Researcher: This site on a bacterial DUF433 domain-containing protein mixes arginines and acidic residues with leucine, methionine and aromatic side chains. A binder has to cover the oily groups without leaving buried charges unpaired. The target sequence is: MTAELVDAIPLSRDAHGVYRIGGNRVTLDLVVRAFNRGATPEEIAQDFPSLQLPDIYQVIGYYLKHGTELAEYFDRRNREEQQMLEAHREEWSPRGLRERLLARRPNR

The starting antibody Fv is: VH: QVQLVQSGAEVKKPGASVKVSCKASGYSITDLYMHWVRQAPGQGLEWIGEFDPEDGETNYNEKFKSKATMTVDTSTNTAYMELSSLRSEDTAVYYCASTHPALHFGSLLYWGQGTLVTVSS VL: DIQMTQSPSSLSASVGDRVTITCSASSSRGLLYWYQQKPGKAPKLLIYDMDELLSGVPSRFSGSGSGTDYTFTISSLQPEDIATYYCQQSNDLSYTFGQGTKVEIK

The predicted pose of the binder on its target:
Amino acid sequence: MTAELVDAIPLSRDAHGVYRIGGNRVTLDLVVRAFNRGATPEEIAQDFPSLQLPDIYQVIGYYLKHGTELAEYFDRRNREEQQMLEAHREEWSPRGLRERLLARRPNR
Amino acid sequence: QVQLVQSGAEVKKPGASVKVSCKASGYSITDLYMHWVRQAPGQGLEWIGEFDPEDGETNYNEKFKSKATMTVDTSTNTAYMELSSLRSEDTAVYYCASTHPALHFGSLLYWGQGTLVTVSS
Amino acid sequence: DIQMTQSPSSLSASVGDRVTITCSASSSRGLLYWYQQKPGKAPKLLIYDMDELLSGVPSRFSGSGSGTDYTFTISSLQPEDIATYYCQQSNDLSYTFGQGTKVEIK
Repeated sequence: MTAELVDAIPLSRDAHGVYRIGGNRVTLDLVVRAFNRGATPEEIAQDFPSLQLPDIYQVIGYYLKHGTELAEYFDRRNREEQQMLEAHREEWSPRGLRERLLARRPNR
Repeated sequence: QVQLVQSGAEVKKPGASVKVSCKASGYSITDLYMHWVRQAPGQGLEWIGEFDPEDGETNYNEKFKSKATMTVDTSTNTAYMELSSLRSEDTAVYYCASTHPALHFGSLLYWGQGTLVTVSS
Repeated sequence: DIQMTQSPSSLSASVGDRVTITCSASSSRGLLYWYQQKPGKAPKLLIYDMDELLSGVPSRFSGSGSGTDYTFTISSLQPEDIATYYCQQSNDLSYTFGQGTKVEIK
């Protein structure tokens, strides 16, 4: 008899479209960024104590296999982050709209 | 955009308590990781704790675990921090600060204007 | 908890100089951020997650690091850059600021 071994990748999207690992607040972005900077899964587990080591390995494995598919996700995340980080008071003022358009930088 | 507006300056005697408020606008407080940070005169920044909106629990710096109590009131969109058993070394500016849940945790993007708490005999 | 050592505690430089500030973490490689604080004002986030410059922040500011050692650089100091700069590191449980670096113009 042969049993099929199937584990779901421990990633879930929250209400804001952010992938989180193992149902906690540590994001895919953070783990992937640490990995790309040279951290091992064991070091990542020490740096983010709420994560389980097997989940980190599964997520990194998924990233390594599906990096091209995830590129659009990371680009969107970066654009959303930069939009949130920009000075938002200019978007609220009708008088300042022209100045914001003339001074607005590309965020991509 | 999140704006954080804090209550005004307080003067207290040693042994008293103080409760500082931080009213959020532009976003629901139930979606913000609210932090409190203090800065003694002429000194650096010191993290007090973080309120987690997902489980309603607070993660305190061990140094402040018996000193500070952090709460939220969702009906007024306001966070609170109460400091007990005040001593002169608790004299500081107290900031609330937060991040949006779509950003990385620990990034303190939104800051209140600060509340000076002076403890003097 | 993470211990952060920031150096120097203060520095004085001329307009146009390259300014370098360092932070070292005691044990953890958590997330690292850089803040600017002007007198009487709340801190302002400049560098997100070690080396990501926030939109609207002048390009003369940059951050880098490896292992437990992190560097913040102002490539050409301007008069408006007079401030105190802080590094801050966090993991999902612990948040620590460096001691701060006061930057002044000669």

Modeller: The structures and binding effects we discuss are all computed, and none is measured. H: and L: mark the antibody's heavy and light chains, and target residues have no prefix. Numbering runs sequentially along each chain, without an antibody numbering scheme.

Researcher: What does H:Ala102Asp do in CDR-H3?

Modeller: Predicted binding stays about the same. Either residue hydrogen-bonds to Arg77 through the backbone, and the added carboxylate finds no partner. The starting design remains the current lead.

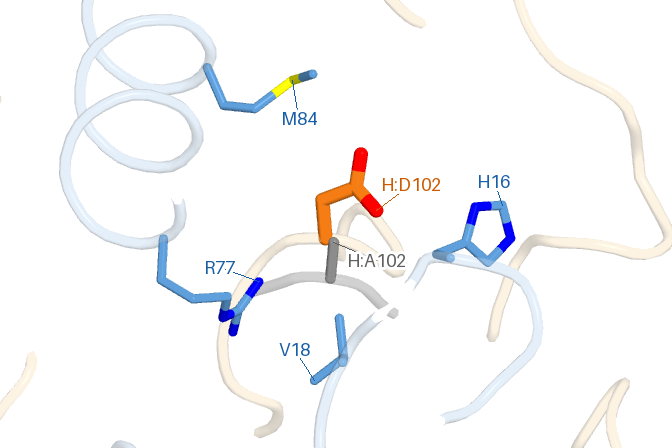
H:Ala102Asp is shown with the old side chain gray, the new one orange, and target residues His16, Val18, Arg77 and Met84 blue. In every panel, a dashed line is a polar contact in that particular model; the description keeps to bonds found in a majority of the models.

Researcher: And L:Leu54Thr with L:Ser55Arg, in CDR-L2?

Modeller: That candidate comes out level in the prediction. Where serine hydrogen-bonds to Glu86, arginine makes a salt bridge, also bonding to Gln82 and lying against Leu85 and Arg89. Threonine, however, gives up most of the leucine's contact with Leu85. Gain and loss may cancel, and neither substitution is kept.

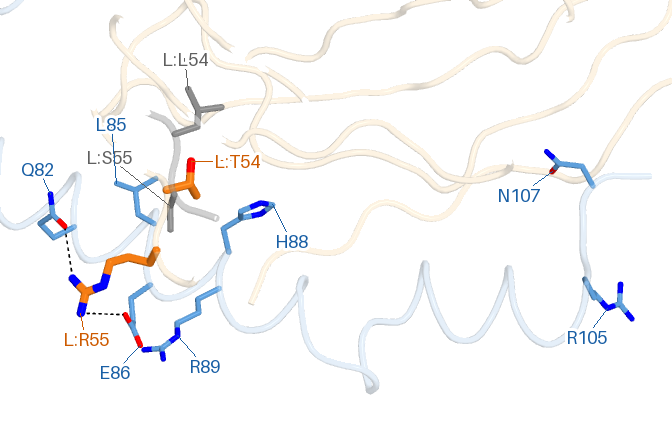
L:Leu54Thr and L:Ser55Arg appear with Gln82, Leu85, Glu86 and Arg89.

Researcher: What about L:Asp49Thr in the same loop?

Modeller: It is expected to bind about as well as the current lead. Aspartate forms salt bridges with Arg33 and Arg37, while threonine only grazes Arg33. Perhaps those charge pairs return little more than it costs to pull them away from water.

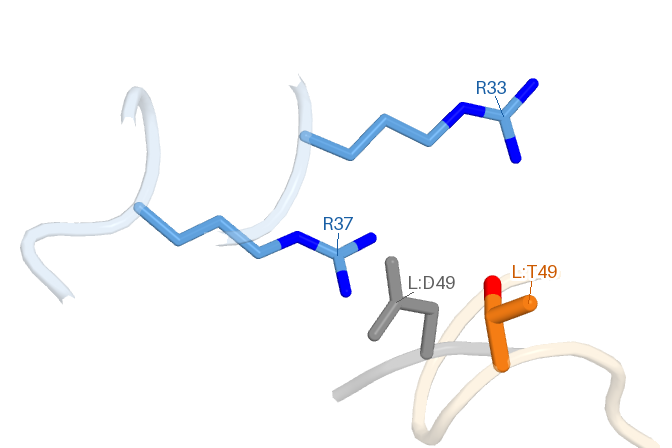
L:Asp49Thr is drawn beside Arg33 and Arg37.

Researcher: How does the nearby L:Asp51Gln fare?

Modeller: The prediction hardly moves. The aspartate's salt bridge with Arg37 disappears, and the neutral glutamine makes no lasting contact, which suggests that this bridge contributes little.

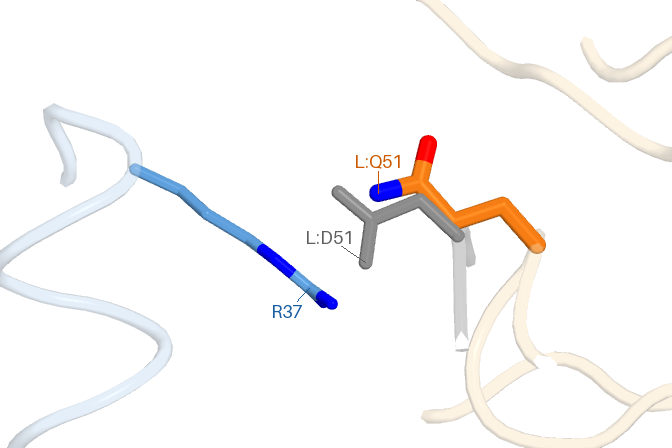
L:Asp51Gln is shown with Arg37.

Researcher: Suppose H:Leu109Ile in CDR-H3 is paired with L:Leu54Gly.

Modeller: The pair roughly ties with the current lead in the prediction. Isoleucine retains contact with Leu85 and adds His88, while glycine has no side chain to replace the light-chain leucine against Leu85. Elsewhere, H:His104 gains a hydrogen bond to Glu81, but L:Ser55 loses its bond to Glu86 and H:Pro101 leaves His16.

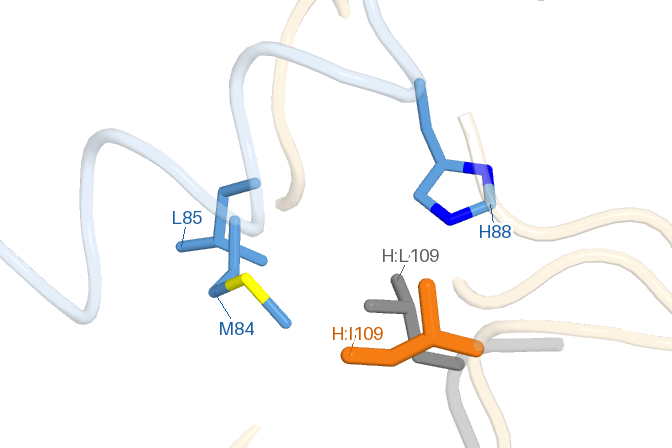
H:Leu109Ile appears with Met84, Leu85 and His88.

Researcher: What happens with H:His104Val in CDR-H3?

Modeller: No real change in binding is predicted. Valine preserves the histidine's packing against Leu30 but cannot replace its hydrogen bond to Arg33. The nonpolar contact may be enough in this pose.

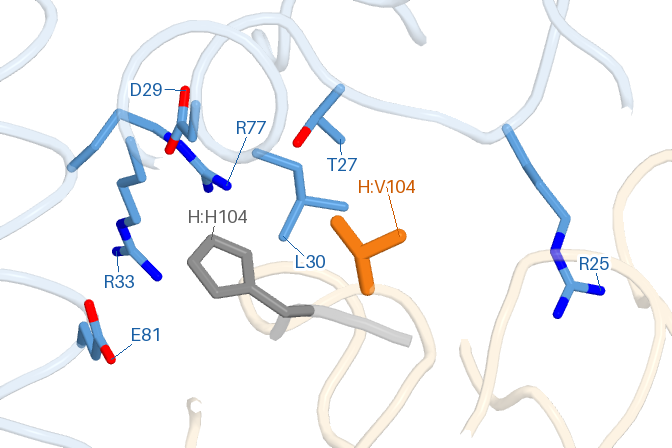
H:His104Val is drawn with target residues including Leu30, Arg33 and Glu81.

Researcher: Back in CDR-L2, what about L:Asp51Ile?

Modeller: It comes out neither ahead nor behind in the prediction. The Arg37 salt bridge goes, isoleucine finds no stable partner, and H:Ala102 picks up contact with Glu80. With polar and oily replacements both tolerated, the charge here looks dispensable.

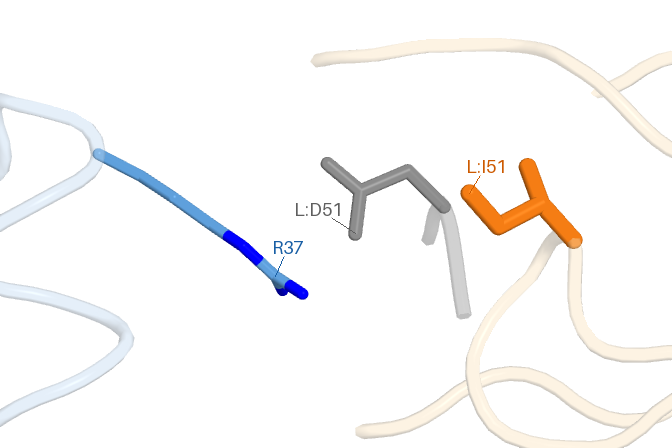
L:Asp51Ile is shown with Arg37.

Researcher: And H:Leu103Met in CDR-H3, together with L:Ser55Thr?

Modeller: Expected binding is much the same. Methionine covers Glu81 and Met84 as leucine does, and its longer chain also reaches Leu85. Threonine rests against Glu86 without the serine's hydrogen bond. Neither is carried forward.

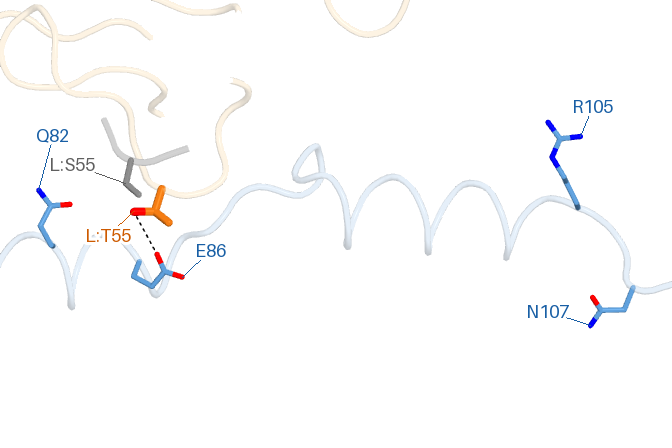
L:Ser55Thr appears with Gln82, Glu86, Arg105 and Asn107.

Researcher: What follows from H:Tyr27Trp in CDR-H1 plus H:Tyr110Ile in CDR-H3?

Modeller: The prediction puts this candidate on a par with the current lead. The tyrosines only brush His16 and Met84, respectively. Tryptophan settles against Met84, isoleucine meets His88, and L:Lys44 gains a salt bridge with Glu91. These contacts do not explain the absence of a gain.

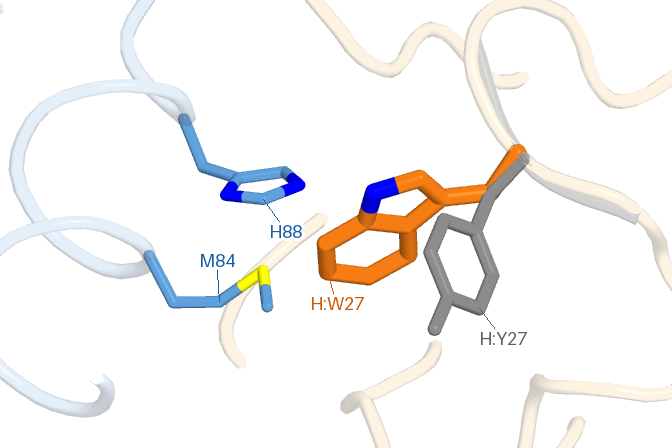
H:Tyr27Trp is shown with Met84 and His88, the old binder laid onto the new pose.

Researcher: How about H:Tyr33Met in CDR-H1 with L:Asp49Ser?

Modeller: Modelled binding is essentially unchanged. The tyrosine's packing against Arg25 is lost, as are the aspartate's bridges to Arg33 and Arg37, and neither replacement holds on to the target. New hydrogen bonds, from H:Glu54 to the Ala15 backbone and from L:Glu52 to Gln82, may compensate.

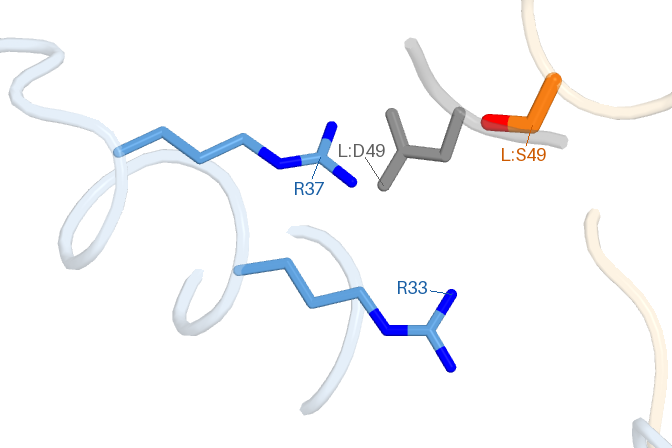
L:Asp49Ser is drawn with Arg33 and Arg37.

Researcher: What does the framework substitution L:Tyr48Phe do?

Modeller: It leaves the prediction about where it is. The ring still lies against Glu81 and now meets Leu85 too, so the hydroxyl seems unnecessary. The current lead is still the starting design.

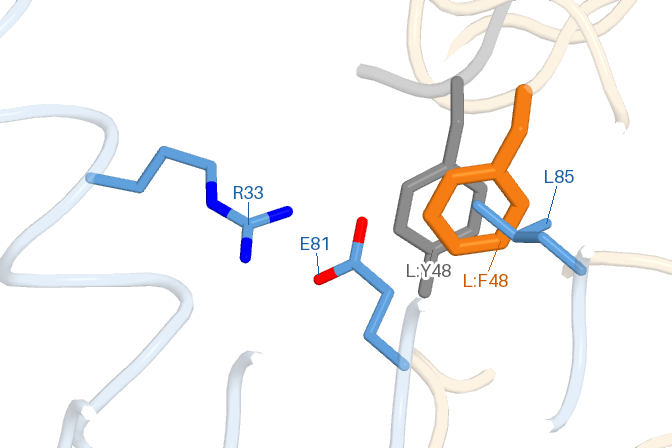
L:Tyr48Phe appears with Arg33, Glu81 and Leu85.

Researcher: And L:Gly30Ser, in CDR-L1?

Modeller: This candidate comes out ahead in the prediction and becomes the current lead. Glycine scarcely reaches Asp47, whereas serine hydrogen-bonds to it through backbone and side chain. Next door, L:Arg29 gains packing against Asp47 and loses its salt bridge with Glu43. A small hydroxyl is a good partner for aspartate, and it plausibly fastens the loop there.

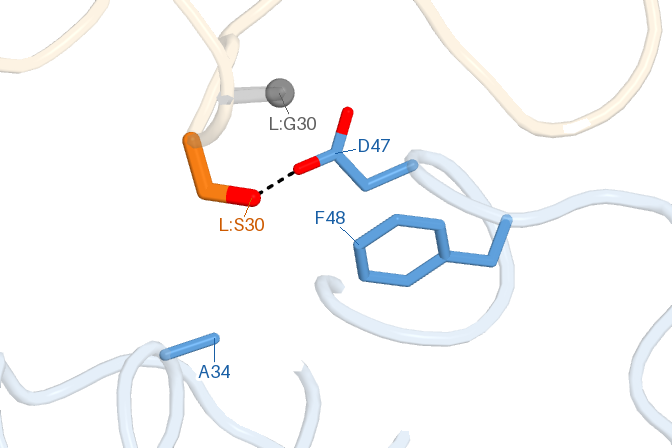
L:Gly30Ser is shown with Ala34, Asp47 and Phe48.

Researcher: On that background, what about H:Tyr27Leu with L:Leu31Phe?

Modeller: The result is expected to be a stronger binder, and both substitutions join the current lead. In CDR-L1, phenylalanine keeps the leucine's contacts with Leu30 and Phe48 and extends to Arg33 and Ala34. On the heavy chain, the tyrosine's faint contact, with Met84 on this background, disappears. H:Glu54 gains a salt bridge with Arg20, while CDR-H3 loses backbone bonds to Arg20 and Arg77. Fuller coverage of a nonpolar patch by the ring is a reasonable explanation, but neither substitution is tested alone.

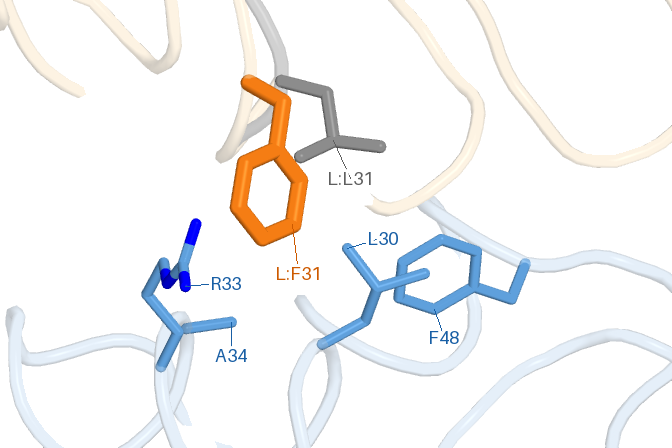
L:Leu31Phe is drawn with Leu30, Arg33, Ala34 and Phe48.

Researcher: How does H:Gly106Ile fare in CDR-H3?

Modeller: In the prediction it comes out ahead, making it the current lead. Glycine has no lasting target contact, while isoleucine presses against Phe48. The loop's other contacts shift: H:Phe105 leaves Arg25, Val26 and Leu30, H:Ala102 regains its backbone bond to Arg77, and H:His104 adds packing against Arg33 and a backbone bond to Glu81. The benefit may come from both the new hydrophobic contact and this rearrangement.

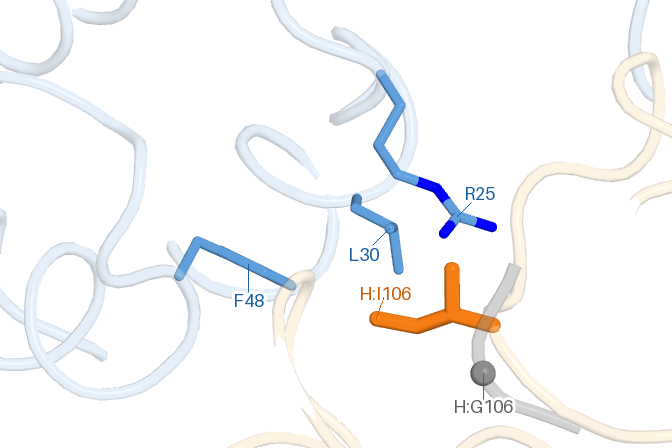
H:Gly106Ile appears with Arg25, Leu30 and Phe48.

Researcher: What if H:Ala102Asp is combined with H:Phe105Trp?

Modeller: That is expected to be a weaker binder, so the current lead stands. Aspartate keeps the backbone bond to Arg77 but loses the alanine's packing against His16 and Met84. Tryptophan touches Leu85, just as phenylalanine now does. H:His104 also loses its packing and backbone bond with Glu81, which may matter, although this pair alone cannot show which substitution is responsible.

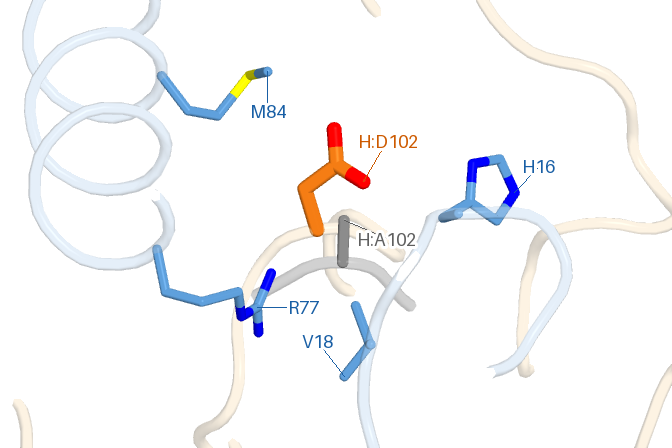
H:Ala102Asp is shown with His16, Val18, Arg77 and Met84.

Researcher: And H:Ile106Ala?

Modeller: It comes out behind in the prediction, and isoleucine stays. Alanine no longer reaches Phe48, and H:His104 loses its packing and hydrogen bonds with Glu81, though L:Tyr48 gains a bond there. Since glycine and alanine both trail isoleucine, the position probably needs enough bulk to reach Phe48 and support the loop.

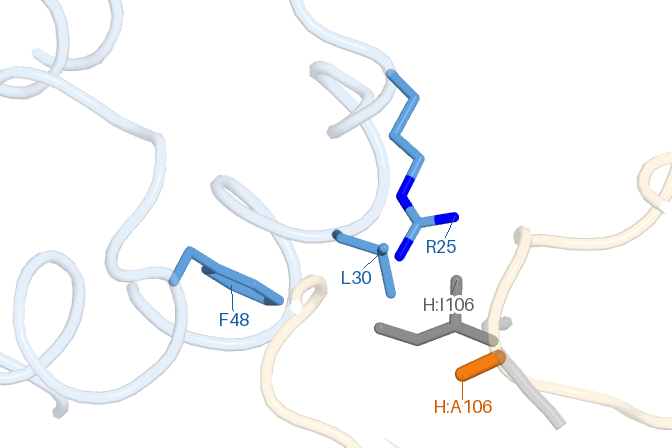
H:Ile106Ala is drawn with Arg25, Leu30 and Phe48.

Researcher: What does H:Ala102Asp do by itself on the current lead?

Modeller: Predicted binding is about equal, so alanine is retained. Aspartate preserves the contacts with His16, Met84 and Arg77, adds a hydrogen bond to His16 and touches Val18. It also approaches Asp14, where repulsion may offset those gains. This suggests that the earlier pair's setback comes from H:Phe105Trp or from the combination.

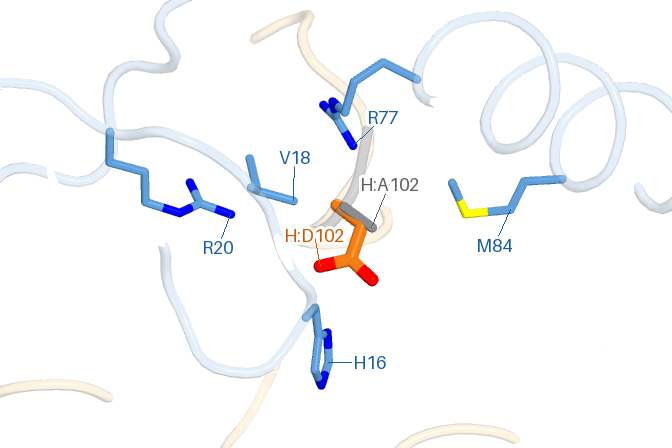
H:Ala102Asp appears with His16, Val18, Arg20, Arg77 and Met84.

Researcher: Which design is best overall?

Modeller: The one carrying L:Gly30Ser, L:Leu31Phe, H:Tyr27Leu and H:Gly106Ile. It comes out far ahead of the start in the prediction, and its interface is modelled with confidence. Its sequence is: VH: QVQLVQSGAEVKKPGASVKVSCKASGLSITDLYMHWVRQAPGQGLEWIGEFDPEDGETNYNEKFKSKATMTVDTSTNTAYMELSSLRSEDTAVYYCASTHPALHFISLLYWGQGTLVTVSS VL: DIQMTQSPSSLSASVGDRVTITCSASSSRSFLYWYQQKPGKAPKLLIYDMDELLSGVPSRFSGSGSGTDYTFTISSLQPEDIATYYCQQSNDLSYTFGQGTKVEIK

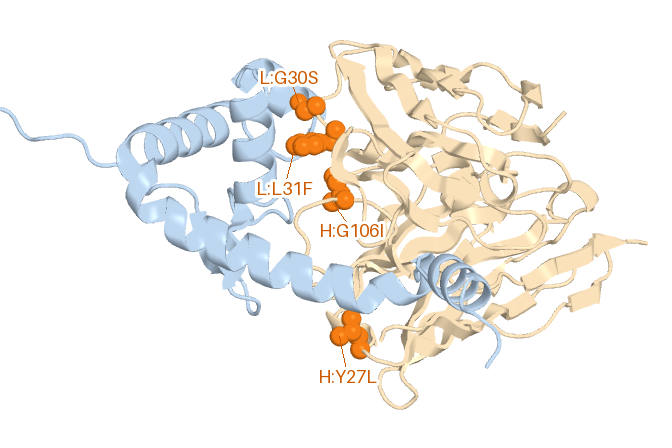
The final complex shows the target in pale blue, the binder in pale orange, and side chains that differ from the start as orange spheres.

Researcher: So what does this target want from a binder?

Modeller: The predictions favor close coverage of the patch around Leu30, Ala34, Asp47 and Phe48. That means a small hydrogen-bond donor like L:Ser30 facing Asp47 and a bulky aliphatic residue like H:Ile106 against Phe48. It probably also means an aromatic ring like L:Phe31, though that gain is shared with H:Tyr27Leu.

Around this patch, the modelled interface has H:Tyr33 and H:Glu50 meeting Arg25, L:Asp92 bonding to Ser50, H:His104 bonding to Glu81, and the nonpolar H:Leu103 and H:Phe105 covering Met84 and Leu85. L:Asp49 and L:Asp51 pair with Arg33 and Arg37, but each appears replaceable in the starting design, where extra contacts along the Met84 to Arg89 stretch also bring no clear gain.

The predictions argue against a tiny side chain in place of H:Ile106, and against combining H:Ala102Asp with H:Phe105Trp. They favor a CDR-H3 that reaches Phe48 while staying seated against Glu81.